# Redesigning a three-helix minibinder against an HxlR-type domain

The target is an HTH hxlR-type domain-containing protein from Nitrososphaerota. HxlR-type proteins are typically DNA-binding transcription regulators with a winged helix-turn-helix fold.

Target sequence: METEPKDVIVLGSIRRGRVKFSNIQSETKIAIDELNSILEELEKKNFITVEEKNGLFGKKIKLKITEEGSMELDRKIIHIQNKWKEMQSIYQSGDKQKLQEKMEENKSLLPTMMFFGMMDMVMFSMMFSMMGIGMSDYVSQESMPDGGTDGGGTDGGGFDFDIGF

The binder is an 87-residue minibinder, and its second and third helices supply the main contacts.

Starting design: ELEKLIKKFRKTFRKLKKKYVGDKVKNEEDAKKDARKQQKKLEKIIEEKAESGELDEEEVLDAEDELRDRILDFLVELNDKVLELSQ

Predicted structure:
Amino acid sequence: METEPKDVIVLGSIRRGRVKFSNIQSETKIAIDELNSILEELEKKNFITVEEKNGLFGKKIKLKITEEGSMELDRKIIHIQNKWKEMQSIYQSGDKQKLQEKMEENKSLLPTMMFFGMMDMVMFSMMFSMMGIGMSDYVSQESMPDGGTDGGGTDGGGFDFDIGF
Amino acid sequence: ELEKLIKKFRKTFRKLKKKYVGDKVKNEEDAKKDARKQQKKLEKIIEEKAESGELDEEEVLDAEDELRDRILDFLVELNDKVLELSQ
């Protein structure tokens, strides 16, 4: 068993300061019905508080994490962070077969690790280089918008030499 | 303010893609070093705009999320292209 720990991501979104349902849904990409179920369970456990306001457009809610919720989130974060640290250690040891096994075991946790900023993105990409497999099999790609909208074209007037320290 | 910053992130990583990822991958190690330098530079800009009040708390989160997405997209494209060319 393991699915992505969506309750951890939802709780983290709220702790980051997302207080509106629409902002959490946007950030987490969780389907509306499922997000409602997660929020109801978190409230039942006293991990969040929910303020309801009567609006002309239906139910409006404002969400806050509780102290109990924040402590539970910390425990979950530490557990998942240890999974990242284990992969990092295996990468540094050079054991590509073991790294591939652990990466596959942790596949469902990768979005969570990214959400909480647990991983060094460059090192993450080097893990795939060492394993000789494609990153796109493990992460979703988002198309980069390209409309040529800056009006300056591709020529920035020579090299950008202001690169450093 | 947020819209301008998101455009800047997108332009930065589009330039990196043009420079390093095409029919061939040009110096994968340098590409990763440059991506890390650009990430640091753009994170400082987010921090500066947050301190000045040009971005509110939600806009800071939106900017951080967009930056993460842009660097991830670049690294995925670079890695997959290197793998494609090695086969």

Every structure here is a computed model, and every outcome is a prediction drawn from such models, not a laboratory measurement.

In the starting model, binder helix 3 lies along a mixed surface. Near its beginning, D62 and D65 form salt bridges with the target's basic R16 and R18, while E58 hydrogen-bonds to N23. Further along, L72 and L75 sit against target M114, M121, V122 and S125. Towards its end, V76, N79, D80 and L83 meet the stretch from I133 to Q141. Helix 2 adds E28 and K32, which hydrogen-bond to target serines, and R36, which pairs with D120. One blemish is R68, whose positive charge lies close to target R16.

Each step below applies its edits to the current lead, which at first is this starting design.

## Step 1: D80E

D80E, near the end of helix 3, is predicted to be neutral, and the current lead stays as it was. D80 hydrogen-bonds to S136 and to the backbone of M135 and S136. The longer E80 keeps only the bond to the S136 side chain. Neighbouring N79 gains a hydrogen bond to the backbone of I133 and contact with G134, which may offset the loss.

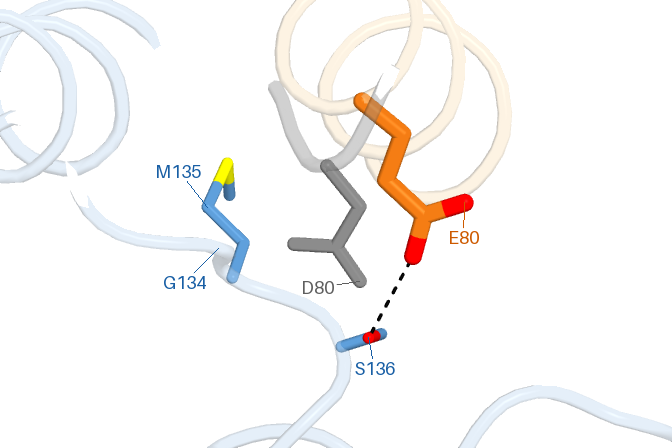
D80E beside target residues G134, M135 and S136, with the old side chain in gray, the new one in orange and the target in blue. The close-ups each come from a single predicted structure, whose polar contacts are dashed; only those that persist from model to model count as bonds in the text.

## Step 2: R36L, E58Q and L75A

This step combines R36L on helix 2 with E58Q and L75A on helix 3. Together they are predicted to diminish binding, so none is kept. L36 loses both the salt bridge with D120 and the contact with V122. A75 gives up M121, V122 and S125 and touches M135 instead. Q58 actually gains hydrogen bonds, to R18 and the backbone of G17, while keeping N23. Lost charge pairing and lost greasy surface are both plausible causes, but the step cannot separate them.

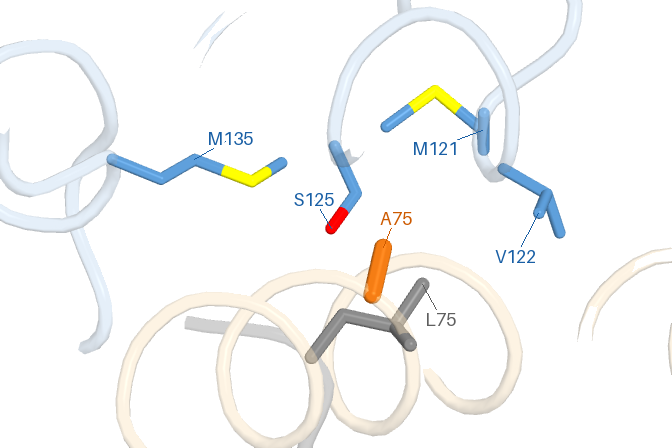
L75A beside target residues M121, V122, S125 and M135.

## Step 3: R10N, E28D and K32I

Here R10N on helix 1 joins E28D and K32I on helix 2. Predicted affinity is lower, and the current lead is unchanged. D28 no longer reaches S129, perhaps because its side chain is shorter. I32 still covers V122 but cannot hydrogen-bond to S125 and S129 as K32 does. R10 has only a marginal contact with M144, which N10 loses. The share of each edit remains open.

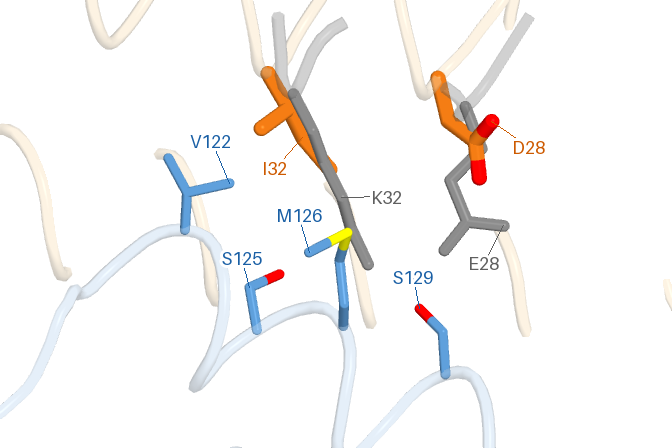
K32I and E28D beside target residues V122, S125, M126 and S129.

## Step 4: K32I

K32I, now made alone, is expected to reduce affinity, and K32 stays. The contact with V122 survives, whereas the hydrogen bonds to S125 and S129 disappear. The likely reason is that isoleucine offers these serines no polar partner. D80 also loses its bond to the backbone of M135 as the pose changes.

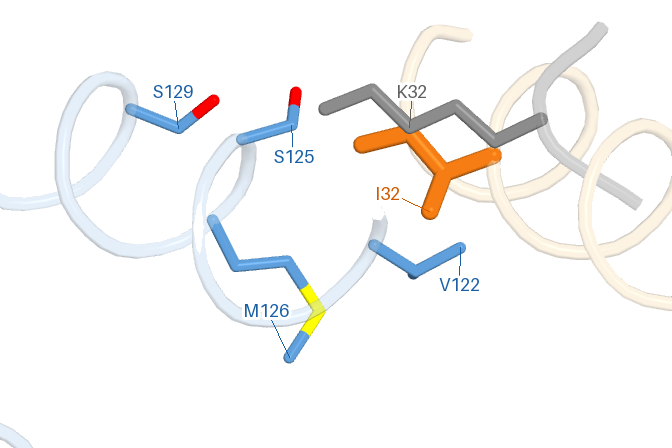
K32I beside target residues V122, S125, M126 and S129.

## Step 5: F13T, R68Q and R70Y

F13T on helix 1 is combined with R68Q and R70Y on helix 3. Predicted binding is much weaker, a large drop, and all three edits are dropped. R68 rests on M114 and M121 despite its charge lying near R16; Q68 makes no lasting contact. Y70 loses the slight contacts R70 has with E142 and M144. F13 does not touch the target before or after the change. L61 and V76 lose contacts too, so the fault may lie in the whole pose, and no single edit can be blamed.

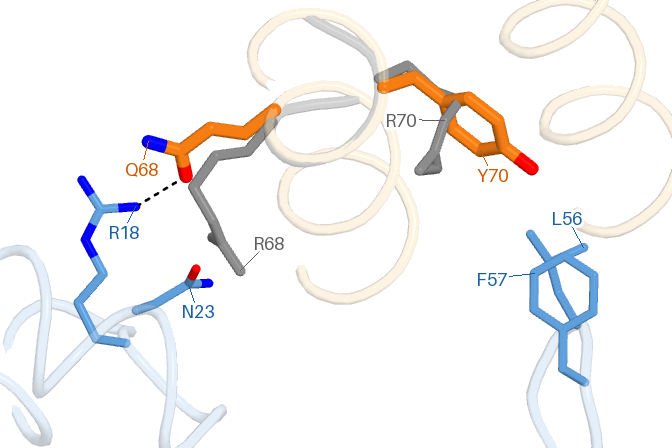
R68Q and R70Y, with the old binder laid onto the new pose, beside target residues R18, N23, L56 and F57.

## Step 6: R68Y

R68Y on its own is predicted to be deleterious, so R68 remains. Y68 removes the like charge near R16 and still covers M114 and M121. The listed contacts therefore do not explain the decline; a shift in the pose accompanies it.

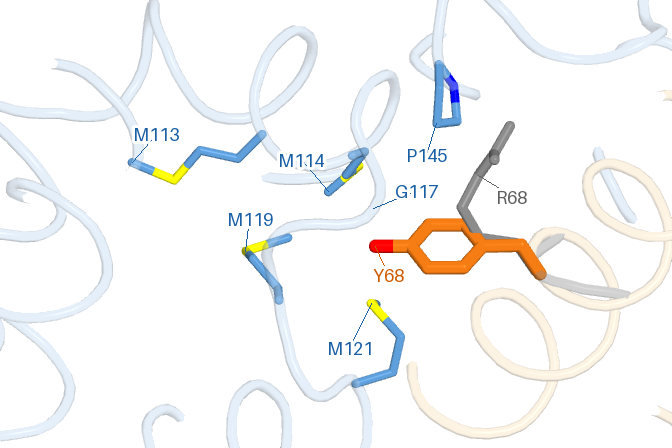
R68Y, with the old binder laid onto the new pose, beside target residues M113, M114, G117, M119, M121 and P145.

## Step 7: D69R

D69R, in the middle of helix 3, is predicted to boost binding and becomes part of the current lead. D69 has no lasting target contact. R69 hydrogen-bonds to the backbone of E142, S143 and M144 and lies against S143, M144 and P145. A long, polar side chain plausibly suits this loop, where exposed backbone can accept such bonds. Elsewhere, R14 gains a salt bridge with D150, and R70 reaches P145.

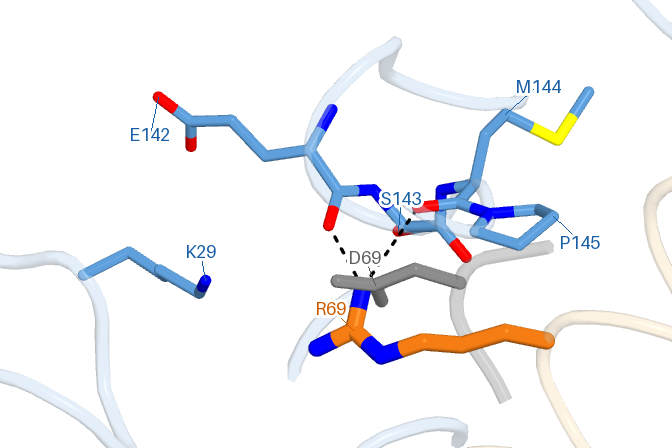
D69R beside target residues K29, E142, S143, M144 and P145.

## Step 8: I71T

I71T, two positions further along helix 3, is predicted to weaken binding and is not carried forward. I71 makes only slight contact with M121, and T71 makes none. The smaller, more polar side chain may suit this greasy spot less well. R69 also loses its bond to the backbone of E142 and its contacts with S143 and P145, so the effect extends beyond position 71.

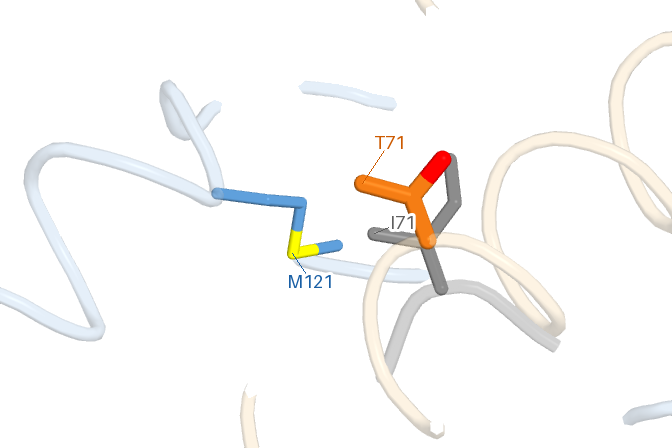
I71T beside target residue M121.

## Step 9: R14K, E66Y and R70K

R14K on helix 1 is tested with E66Y and R70K on helix 3. The set is predicted to be deleterious, and the current lead holds. K14 loses the salt bridge with D150, although its charge is unchanged. K70 exchanges contact with P145 for a salt bridge with D146, and Y66 loses a slight touch on P145. R69 also loses much of its grip on E142, S143 and M144, which may outweigh the new charge pair.

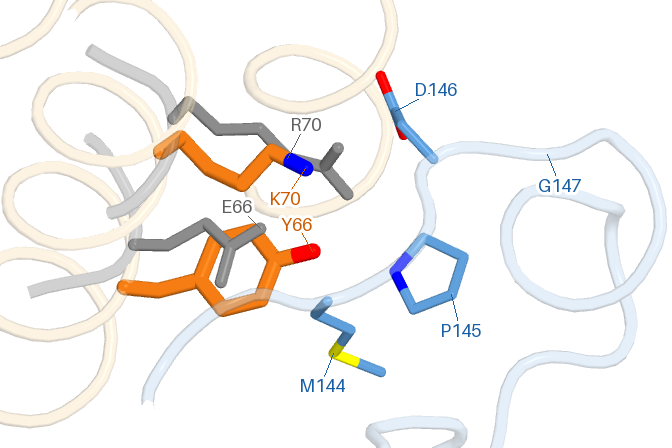
R70K and E66Y beside target residues M144, P145, D146 and G147.

## Step 10: K32Y, D65N and R68K

K32Y on helix 2 is combined with D65N and R68K on helix 3. Predicted affinity is higher, and all three edits enter the current lead alongside D69R. Y32 gives up K32's hydrogen bonds to S125 and S129 but lies against V122, S125 and M126. N65, where D65 had no lasting contact in the previous lead, hydrogen-bonds to R16 and E27 and touches P145, D146 and G147. K68 hydrogen-bonds to the backbone of M114 and F115. R69 now forms a salt bridge with D146. An aromatic ring over a largely greasy patch and a neutral polar group between opposite charges both make chemical sense, but the gain belongs to the set.

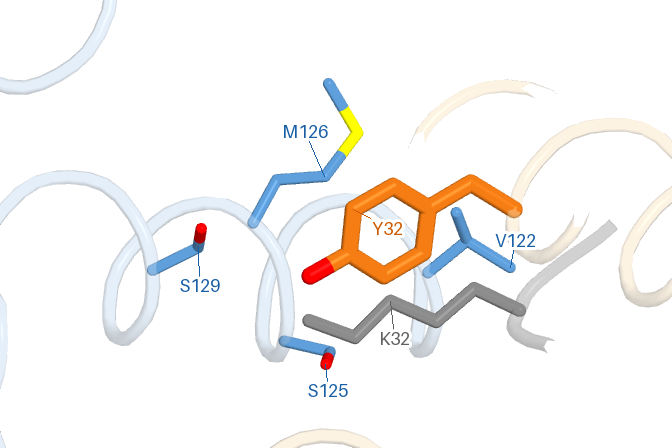
K32Y beside target residues V122, S125, M126 and S129.

## Step 11: L75F

L75F is predicted to weaken binding severely, and L75 stays. F75 keeps M121 and gains V122 but leaves S125. Contacts made by D62, N65 and K68 also suffer. The larger ring may be too bulky for this site, forcing the helix to adjust.

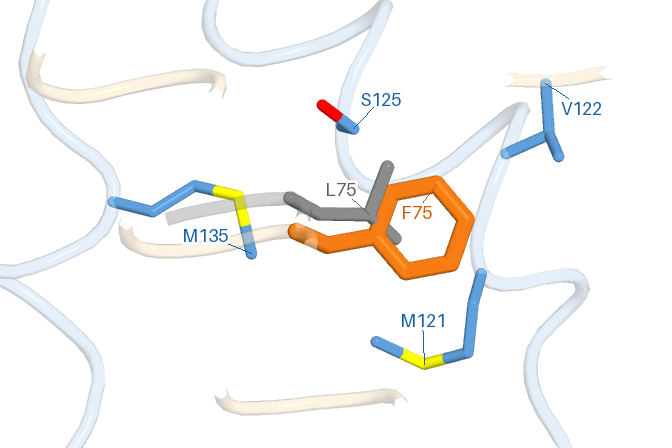
L75F beside target residues M121, V122, S125 and M135.

## Step 12: K41N

K41N, on helix 2, is predicted to be neutral, and K41 is retained. Neither side chain touches the target. The pose nevertheless changes: L75 gains M135, while D62 loses G147, N65 loses P145 and R69 loses its salt bridge with D146. Those losses evidently need not be costly in the predictions.

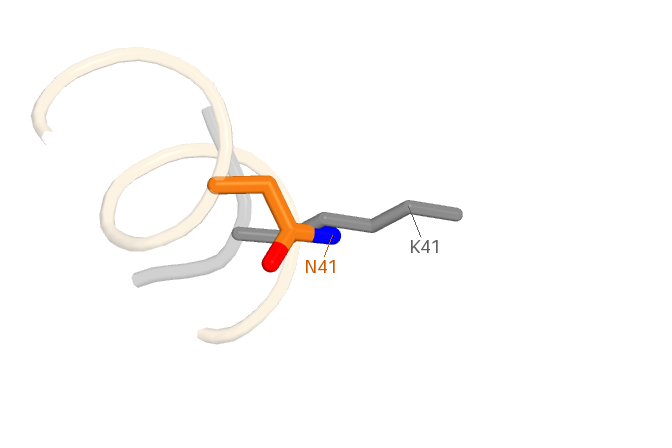
K41N, with no target residue close enough to be drawn.

## Step 13: E28P, N65M and R69L

E28P on helix 2 joins N65M and R69L on helix 3. Predicted binding is weaker, and the edits are discarded. P28 loses the hydrogen bond to S129. M65 keeps only contact with E27, giving up the polar links to R16 and E27, and L69 has little more than a brush with M144. Replacing polar side chains with greasy ones beside charged residues probably hurts, though the shares are unknown.

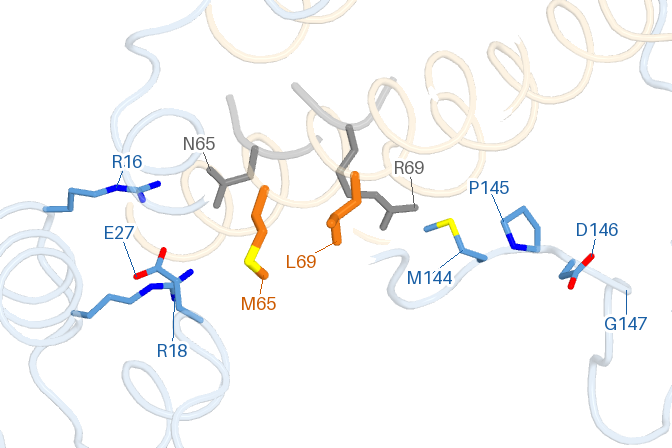
N65M and R69L beside target residues R16, R18, E27, M144, P145, D146 and G147.

## Step 14: K7I, K68A and D80N

K7I on helix 1 is paired with K68A and D80N on helix 3. The combination is predicted to make no real difference, so the current lead is kept. A68 loses the bonds to the backbone of M114 and F115. In return, I7 touches F161 and N80 hydrogen-bonds to S136, gains that may compensate.

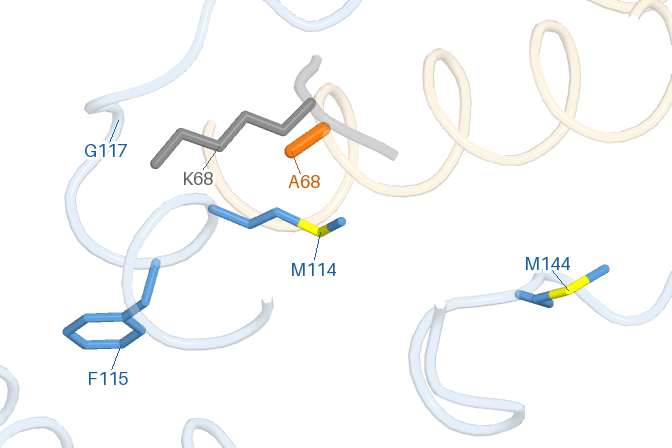
K68A beside target residues M114, F115, G117 and M144.

## Step 15: D73S

D73S has a neutral predicted effect, and D73 stays. D73 hydrogen-bonds to and lies against Q141; S73 touches P145 instead. R69 exchanges its salt bridge with D146 for contacts with S143 and P145. One set of modest contacts seems to replace another.

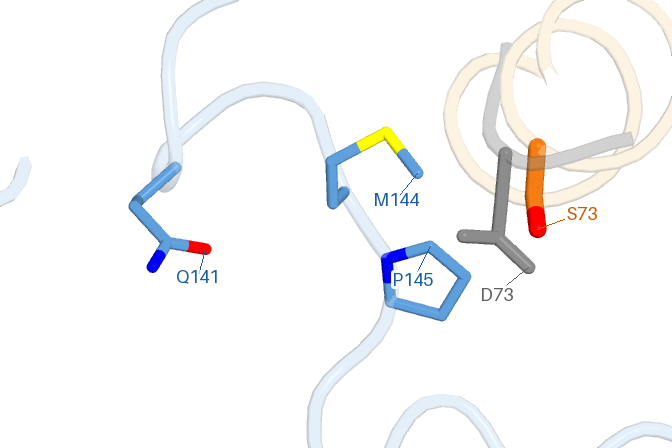
D73S beside target residues Q141, M144 and P145.

## Step 16: V76N

V76N leaves predicted affinity essentially unchanged, and V76 is retained. Both side chains rest on M135, which fits the flat result and suggests that this position tolerates a polar group.

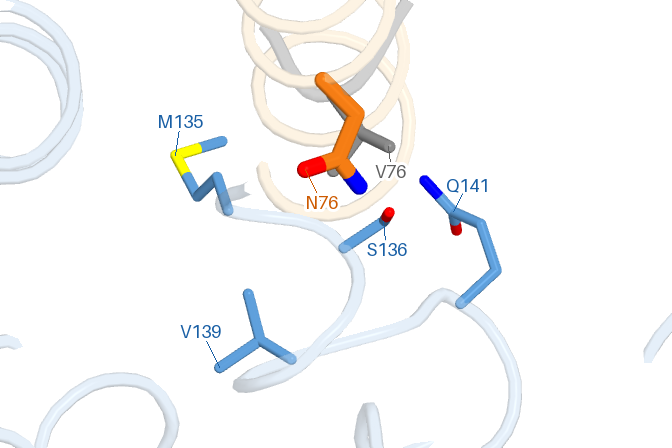
V76N beside target residues M135, S136, V139 and Q141.

## Step 17: R36A, D62L and N65W

R36A on helix 2 is combined with D62L and N65W on helix 3. Together they are expected to reduce affinity, and none is adopted. A36 loses the salt bridge with D120, and L62 loses the one with R18. W65 reaches F115 and D146 but forfeits the hydrogen bonds to R16 and E27. Fewer charged and polar pairings is the likeliest common thread.

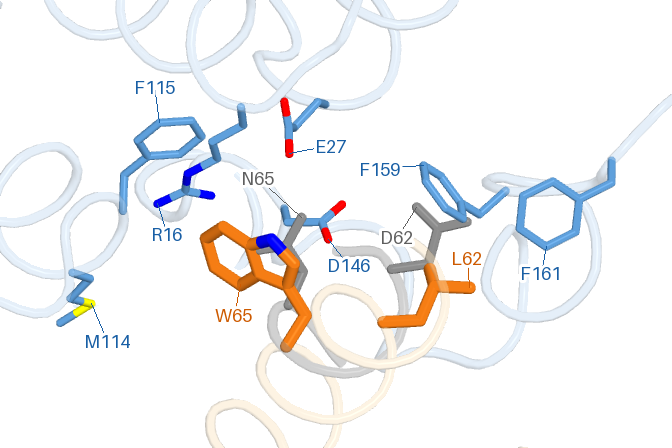
N65W and D62L beside target residues R16, E27, M114, F115, D146, F159 and F161.

## Step 18: R36L, R69F and I71L

R36L on helix 2 is made with R69F and I71L on helix 3. The trio is predicted to diminish binding, and the current lead stands. L36 keeps V122 but not the salt bridge with D120. F69 swaps its salt bridge with D146 for contact with M144, while L71 gains firmer contact with M121. The added greasy contacts apparently do not repay the lost charge pairs.

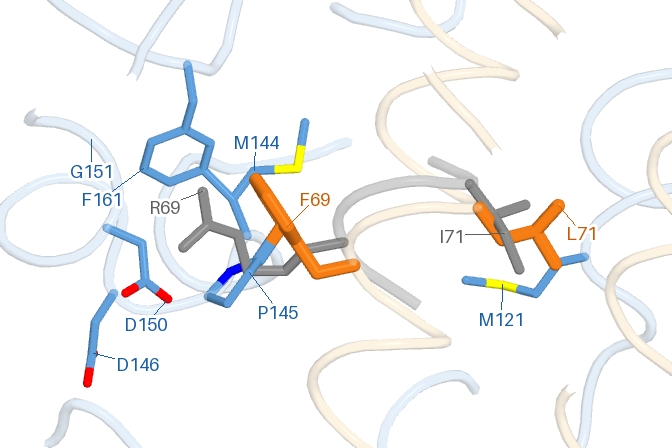
R69F and I71L beside target residues M121, M144, P145, D146, D150, G151 and F161.

## The resulting design

The best design is the starting binder carrying D69R, K32Y, D65N and R68K. Its predicted binding is stronger than the starting design's, and its modelled interface is confident.

Final design: ELEKLIKKFRKTFRKLKKKYVGDKVKNEEDAYKDARKQQKKLEKIIEEKAESGELDEEEVLDAENELKRRILDFLVELNDKVLELSQ

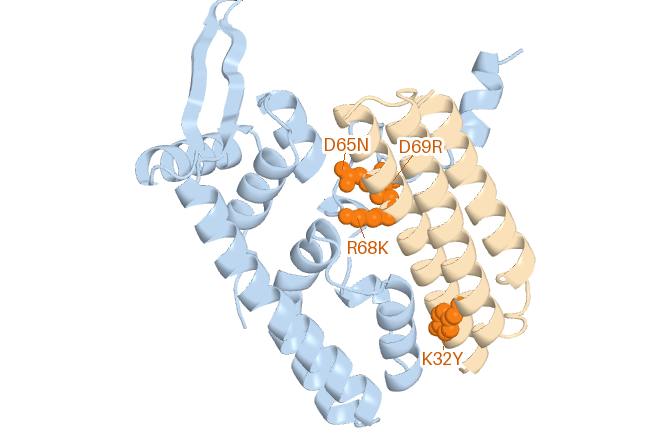
The whole final complex, with the target in pale blue, the binder in pale orange and the side chains that differ from the start as orange spheres.

## What this target wants from a binder

The predictions favor a helix 3 that is polar at its beginning and greasy further along. D62, E64 and N65 face target R16, R18 and E27, where acidic or neutral polar side chains fit. Greasy replacements at 62 and 65 appear only in losing combinations, so the warning against them is reasonable but not isolated.

Position 69 has the clearest favorable evidence: arginine helps on its own, through the loop from E142 to D146. Leucine and phenylalanine there occur only in weaker sets. The salt bridge with D146 is not essential, since neutral edits elsewhere also lose it.

Position 75 wants leucine against M121 and S125; phenylalanine alone is strongly disfavored, and alanine falls within a losing set. At 71, isoleucine is preferred to threonine. Position 68 is harder to read: tyrosine alone is unfavorable, lysine belongs to a winning set, and alanine to a neutral one.

On helix 2, position 32 should do more than cover V122. Isoleucine fails alone, while lysine offers hydrogen bonds and tyrosine, in a winning set, offers broad aromatic contact. Keeping R36 opposite D120 and E28 near S129 is prudent, although their replacements were never tested alone. Positions 41, 73, 76 and 80 appear tolerant of the changes tried, which makes them poor places to seek large predicted gains with similar edits.